Minibinder variants against a Cellvibrionales YecA family protein

Target, a YecA family protein or one domain of it: MAYSTDIVTFDSLQALFLDLNVDVTPSMFHGFVCGLLIRRGIDESQVFRKLEKWLLLSSEQRDILRECLYGYQDVVNNDLRDINYGFHPLLPSDHKPLNAKLNELANWCKHFLSGLTEIWDSQFETTEDTVEALKDLVEVTNVSLDTEVGGEGDFEYLLEHVRILVQVIYSDLHQSD

Starting binder, 76 residues: MSNKFKALKREFRAEMKLSLLEILLEMDAEGMTPEDKPLFKQLFEDFFDEIAGINDPEDLEDFFEKFEELVEELKK

Co-folded model of the target and the binder:
């Protein structure tokens, strides 16, 4: 099928969004979906309704995107659940310029928080650890605005920090499992 | 052109969601009740829905200024 691809990579998602004329990056998209899925209880139709609303899709764009993203939610859920800490934000490849990678990490965090806010309700119970993790993620969203990060080592440290923060939040929201 | 305007709307929506989250996180620190969280979320959902109906860049800019004023008042 023309749009039925294995859309788990940055480049394949970027190609899809260019073809659909939807102006979002794969990092923005992956972050938002991770935010929607960080807590259990949202089904695929709810995820897609929120994506449709966020992306302001036409009927044609919606139908194409639904077909191309079949099973994507399961892929993201499996990554979030990986007990061997295999979860990684979807980011530009390591060869890309440092500022591009930092900007997309900030974009990932911003859209992760946006997706999480979509599922925030009166039953959203948080610990002090989760509140602090969320505040730290908010600070990462500001990196491209006011921080001169010194090099690739600082990027890798920040990325590892984000991965840990996401795991703290996930574990807290699933501690009754 | 329409895509650029849609992208701007998406960016404002993301900024508004981040602002809502920051307010919700501060409510726990400020001693607001759990019942206040649904009220703030509903208020922001009304703003989120209003963006969808805006078709003019000047009106969108005015809307964002109004939203920024609301956030400043809520942070008092």
């Amino acid at each position: 099928m023309a749009y039925s691809t294995d859309i788990v990579t940055f480049d394949s998602l970027q190609a899809l969004f260019l073809d659909l004329n939807v102006d979002v990056t794969p990092s923005m998209f992956h972050g938002f979906v991770c935010g929607l899925l960080i807590r259990r209880g949202i089904d695929e139709s709810q995820v897609f309704r929120k994506l449709e609303k966020w992306l302001l899709l036409s009927s044609e764009q919606r139908d194409i995107l639904r077909e191309c993203l079949y099973g994507y939610q399961d892929v993201v859920n499996n990554d979030l659940r990986d007990i061997n800490y295999g979860f990684h934000p979807l980011l530009p490849s390591d060869h890309k310029p440092l500022n591009a990678k930092l900007n997309e990490l900030a974009n990932w965090c911003k859209h992760f928080l946006s997706g999480l806010t979509e599922i925030w309700d009166s039953q959203f119970e948080t610990t002090e650890d989760t509140v602090e993790a969320l505040k730290d993620l908010v600070e990462v969203t500001n990196v491209s605005l006011d921080t001169e990060v010194g090099g690739e080592g600082d990027f890798e440290y920040l990325l590892e920090h984000v991965r840990i923060l996401v795991q703290v939040i996930y574990s807290d929201l699933h501690q009754s499992d | 052109m329409s895509n650029k305007f849609k992208a701007l709307k998406r960016e404002f929506r993301a900024e508004m969601k981040l602002s809502l989250l920051e307010i919700l996180l501060e409510m726990d620190a400020e001693g607001m009740t759990p019942e206040d969280k649904p009220l703030f979320k509903q208020l922001f959902e009304d703003f989120f829905d209003e963006i969808a109906g805006i078709n003019d860049p000047e009106d969108l800019e005015d809307f964002f200024e109004k939203f920024e004023e609301l956030v400043e008042e809520l942070k008092k």

The site runs from the target's Asn21 and Trp54–Leu56, across Lys110–Trp120, to Val131–Val138. The binder lays its first helix along it, with a few contacts from the second. All structures and binding effects here come from calculation, and none has been measured. Each variant is compared with the parent sequence, the best design up to that point.

N3S with L21F is predicted to impair binding. Both lie in the first helix. Ser3 loses the hydrogen bonds that Asn3 makes to the target's Asn21. Phe21 keeps the leucine's contacts with the target's Leu113 and Trp120 and adds Leu116, Leu134 and Val138, but the binder's Arg13 and Lys17 lose contacts with target Glu118. The larger ring may shift the helix, though either replacement could be responsible.

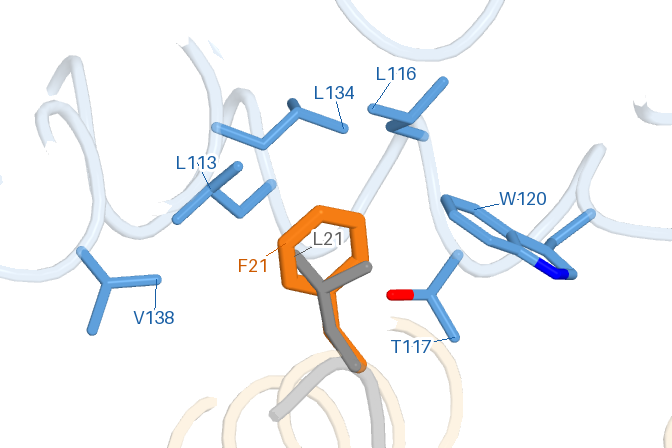
L21F near the target's Leu113, Trp120 and Leu134, with the old side chain gray, the new one orange and target residues blue. Each close-up shows one of several predicted models, with close polar atoms joined by dashes; a bond that most other predictions lack is treated as absent in the text.

E15K, L21F, L24E and E26R together send computed binding sharply down. No reliable bound arrangement emerges, so the new contacts are unknown. In the parent sequence, Glu15 and Glu26 pair with the target's Lys110 and Lys135, while Leu21 and Leu24 rest on its Trp120. Facing lysines with positive charges and a tryptophan with a carboxylate is plausibly costly.

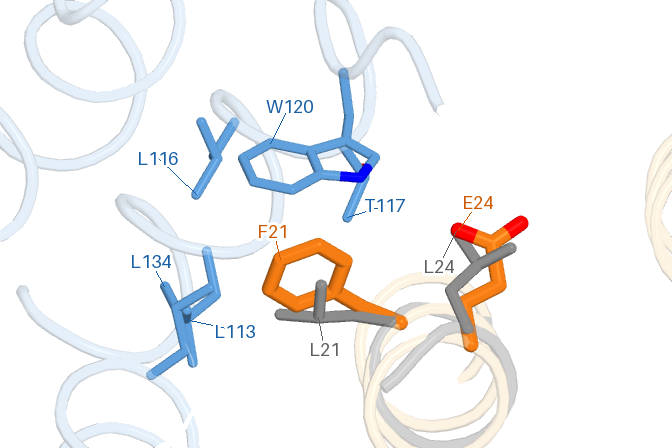
L21F and L24E near the target's Leu113 and Trp120.

A29E with K41I is expected to enhance affinity. Ala29 has no stable contact, whereas Glu29 forms a salt bridge with the target's Lys135. On the second helix, Lys41 lies against target Trp120 and hydrogen-bonds to the backbone there and at Glu118; Ile41 instead packs against target Asp121. The new charge pair is a possible source of the gain. Both replacements enter the parent sequence.

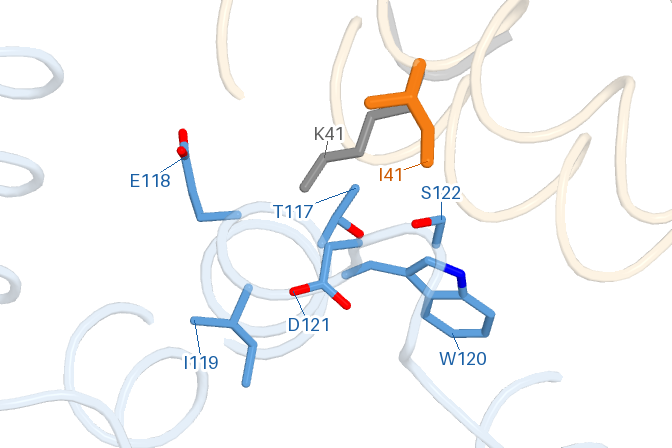
K41I beside the target's Trp120 and Asp121.

With E11Y and L21S, predicted affinity falls. Tyr11, like the glutamate before it, only grazes the target's Lys110. Ser21 hardly reaches the target's Leu113 and Trp120, which Leu21 covers. A small polar side chain probably leaves this hydrophobic patch underfilled, and the pair is dropped.

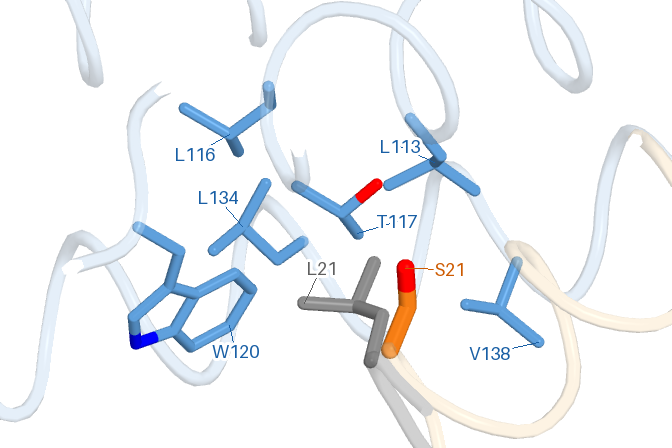
L21S facing the target's Leu113 and Trp120.

L18Y with L25I is strongly disfavored by the calculation. Tyr18 keeps the leucine's contact with target Leu113, reaches Val138 and Thr141, and adds hydrogen bonds to Asn142 and the Val138 backbone. Ile25 retains target Leu134 but trades Val131 for Lys135, and the binder's Asn3 loses a backbone bond to target Asn21. These contacts do not explain so large a loss, though a bulky ring or a β-branched side chain may fit poorly.

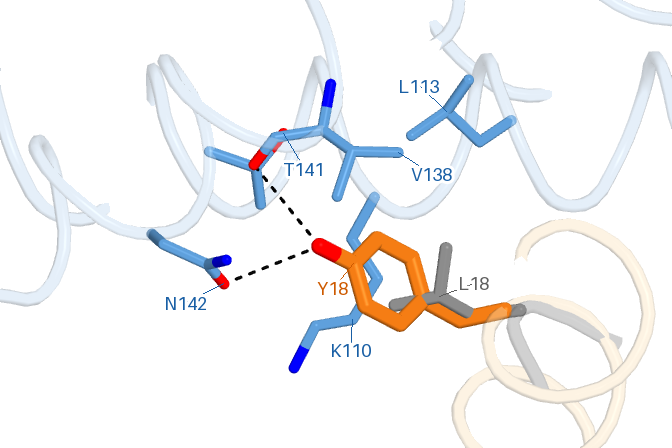
L18Y among the target's Leu113, Val138, Thr141 and Asn142.

R10M and K37T leave computed binding about the same. Arg10 contacts the target's Val24, Trp54 and Leu55 and hydrogen-bonds to the Leu55 backbone; Met10 keeps only the packing on Leu55. Thr37 rests against target Ser122, where Lys37 merely brushes Phe124. The changes may offset each other, or neither may matter much. The parent sequence stays.

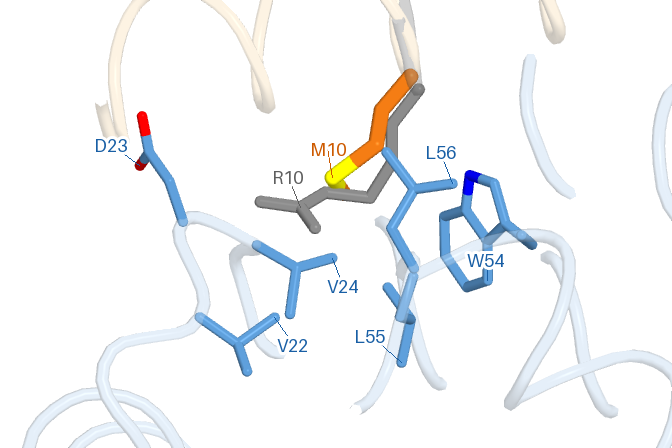
R10M near the target's Val24, Trp54 and Leu55.

K17H with D28Y is favored by the calculation. His17 lies on the target's Ser114, Thr117 and Glu118, as the lysine does, but exchanges the Glu118 salt bridge for hydrogen bonds to Ser114 and Glu118. Asp28 scarcely meets the target's Thr126 and Val131, while Tyr28 packs on both and bonds to the Thr126 backbone. Rings with polar groups seem to suit these partly polar surfaces, and both are kept.

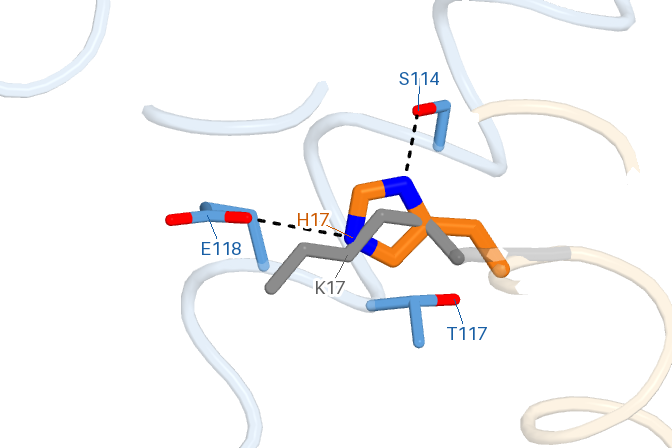
K17H against the target's Ser114, Thr117 and Glu118.

E11I plus I41N is expected to reduce affinity. In the current parent sequence, Glu11 pairs with the target's Lys110, and Ile41 sits on its Trp120 and Asp121. Neither new side chain holds a contact. Losing the salt bridge, the nonpolar packing or both probably accounts for the decline.

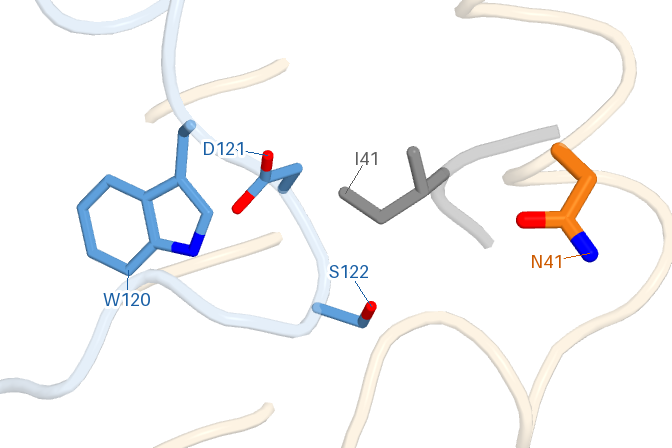
I41N near the target's Trp120, Asp121 and Ser122.

L39A and E58D make little difference to predicted affinity. These positions, in the second and third helices, have no lasting target contact before or after, which fits the result. Neither is adopted here.

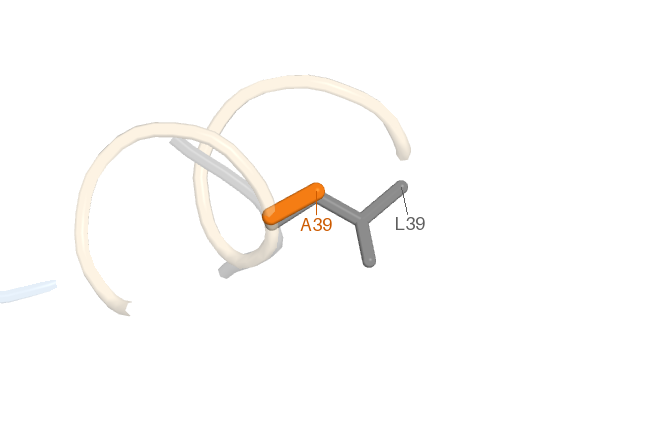
L39A, with no target residue close enough to draw.

With K6F, R10K, K37L and P38G, computed binding goes down. Phe6 still lies on the target's Leu56 but cannot make the lysine's hydrogen bond to its backbone. Lys10 touches target Leu55 without the arginine's bonds to the Asp23 and Leu55 backbones. Leu37 gives up target Ser122 and a backbone bond to Phe124 for Trp120. Gly38, like the proline, stays marginal to the interface. The missing hydrogen bonds may contribute, as may glycine's flexibility in a helix.

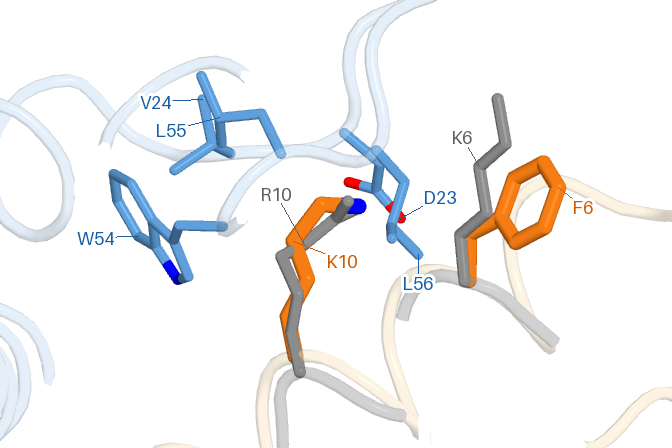
R10K and K6F near the target's Asp23, Trp54, Leu55 and Leu56.

H17A with Y28R lowers predicted affinity. Ala17 still meets the target's Ser114 and Thr117, but loses the histidine's hydrogen bonds and all contact with Glu118. Arg28 hydrogen-bonds to target Thr126 and touches Val131, yet lacks the tyrosine's packing on Thr126. This is consistent with the rings being useful, without showing which matters more.

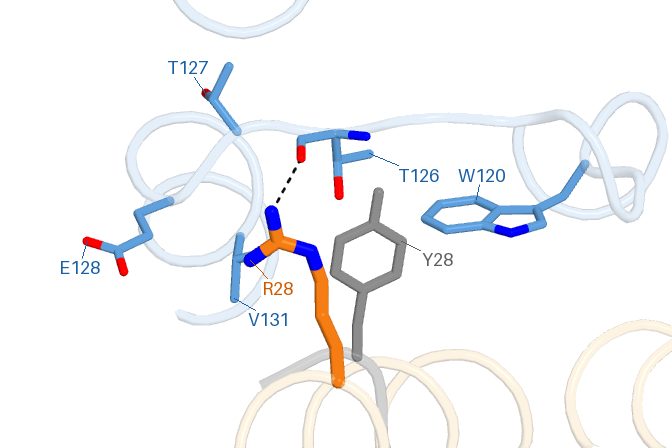
Y28R beside the target's Thr126 and Val131.

N3H, R10Q, E15P and K37N are predicted to impair binding severely. His3 loses the hydrogen bond to target Asn21, and Gln10 keeps the bond to the target's Asp23 backbone but not that to Leu55. Asn37 lets go of target Ser122 and Phe124. Pro15 removes a salt bridge with target Lys110 and, lacking a backbone NH, may also distort the main binding helix.

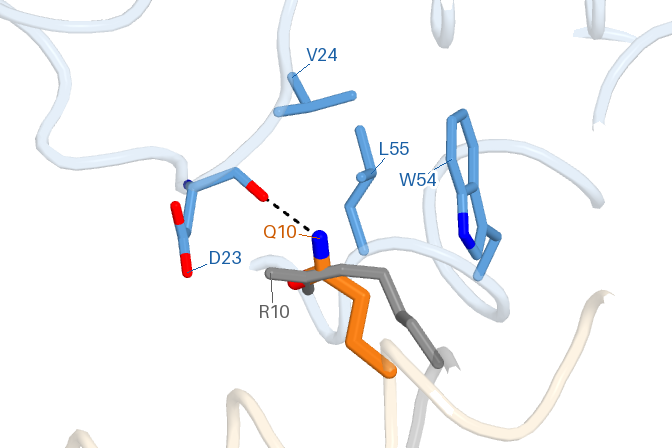
R10Q near the target's Asp23, Trp54 and Leu55.

For P38A with F40M, computed binding goes up. In the second helix, Ala38 only skims the target's Ser122, as the proline does, and neither residue at 40 holds a target contact. Elsewhere, the binder's Tyr28 gains packing and a backbone hydrogen bond at target Glu128. The benefit may be indirect, through how the helices settle. Both replacements are carried forward.

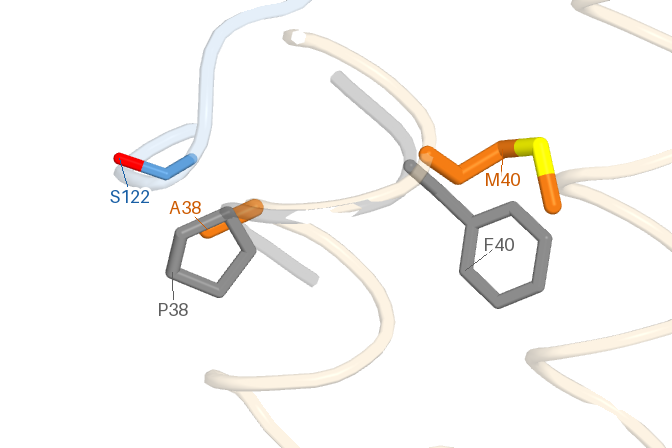
P38A and F40M with the target's Ser122.

M1S, L25F, Y28I and A38V are together disfavored by the calculation. Ser1 loses only a faint contact with target Leu56, and Phe25 meets the same target residues as the leucine: Val131, Leu134 and Lys135. Val38 packs on target Ser122, displacing or at least coinciding with the loss of the binder's Lys37 there. Ile28 touches target Trp120 but abandons the tyrosine's contacts with Thr126–Glu128 and Val131, a plausible cause of the drop.

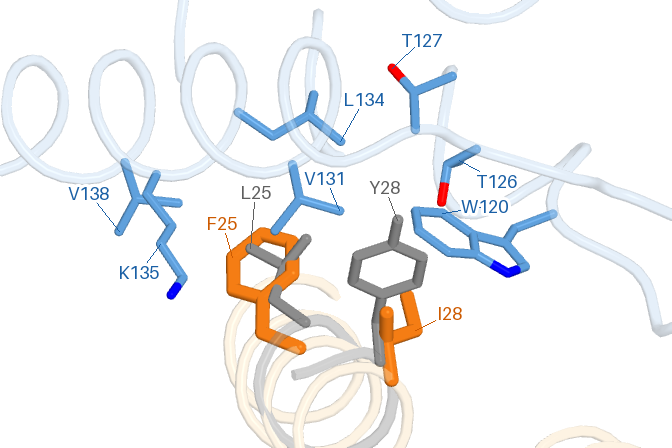
L25F and Y28I near the target's Trp120, Thr126, Val131 and Leu134.

R13V, P34K, L39A and N55D are predicted to improve binding. None of the new side chains holds a target contact, and among the old ones only Arg13 does. It pairs with the target's Glu118 but also lies near its positively charged Lys53. Relieving that repulsion may outweigh the lost salt bridge, although changes within the binder could equally contribute. All four are kept.

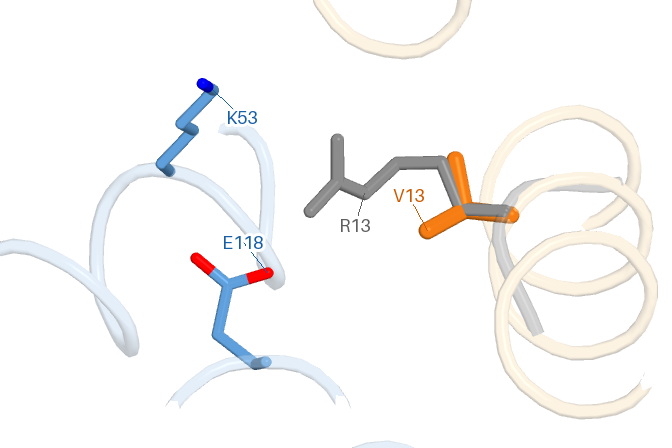
R13V near the target's Lys53 and Glu118.

The best design overall carries R13V, K17H, D28Y, A29E, P34K, P38A, L39A, F40M, K41I and N55D. Its interface is confidently modelled, and its predicted binding is far better than that of the starting binder.

Final sequence: MSNKFKALKREFVAEMHLSLLEILLEMYEEGMTKEDKAAMIQLFEDFFDEIAGIDDPEDLEDFFEKFEELVEELKK

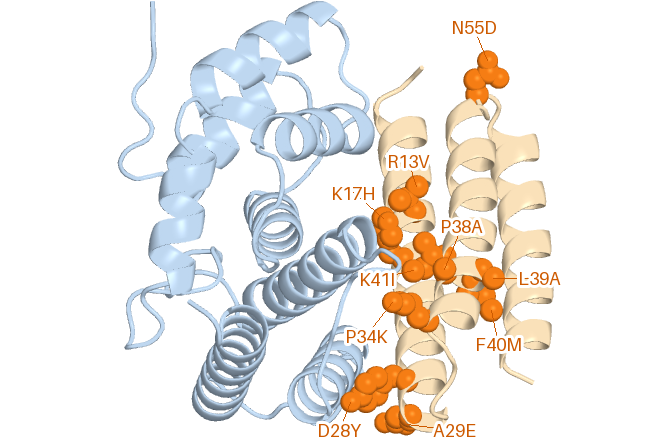
The final complex, with the target pale blue, the binder pale orange and side chains that differ from the start as orange spheres.

The predictions favor a helix with a leucine-rich center: binder positions 18, 21, 24 and 25 cover the target's Leu113, Trp120, Val131 and Leu134, supported by isoleucine at 41. Beside this, they favor histidine at 17 for the target's Ser114 and Glu118, tyrosine at 28 for its Thr126–Glu128 loop, and glutamates at 11, 15 and 29 for its Lys110 and Lys135. Asn3, Lys6 and Arg10 of the binder supply hydrogen bonds to the target's backbone, though a variant with Met10 is tolerated.

Because replacements come in groups, advice on any single position is tentative. The calculations argue against aromatic or polar substitutes for the central leucines, positive charges facing the target's lysines, and proline in the middle of the binding helix.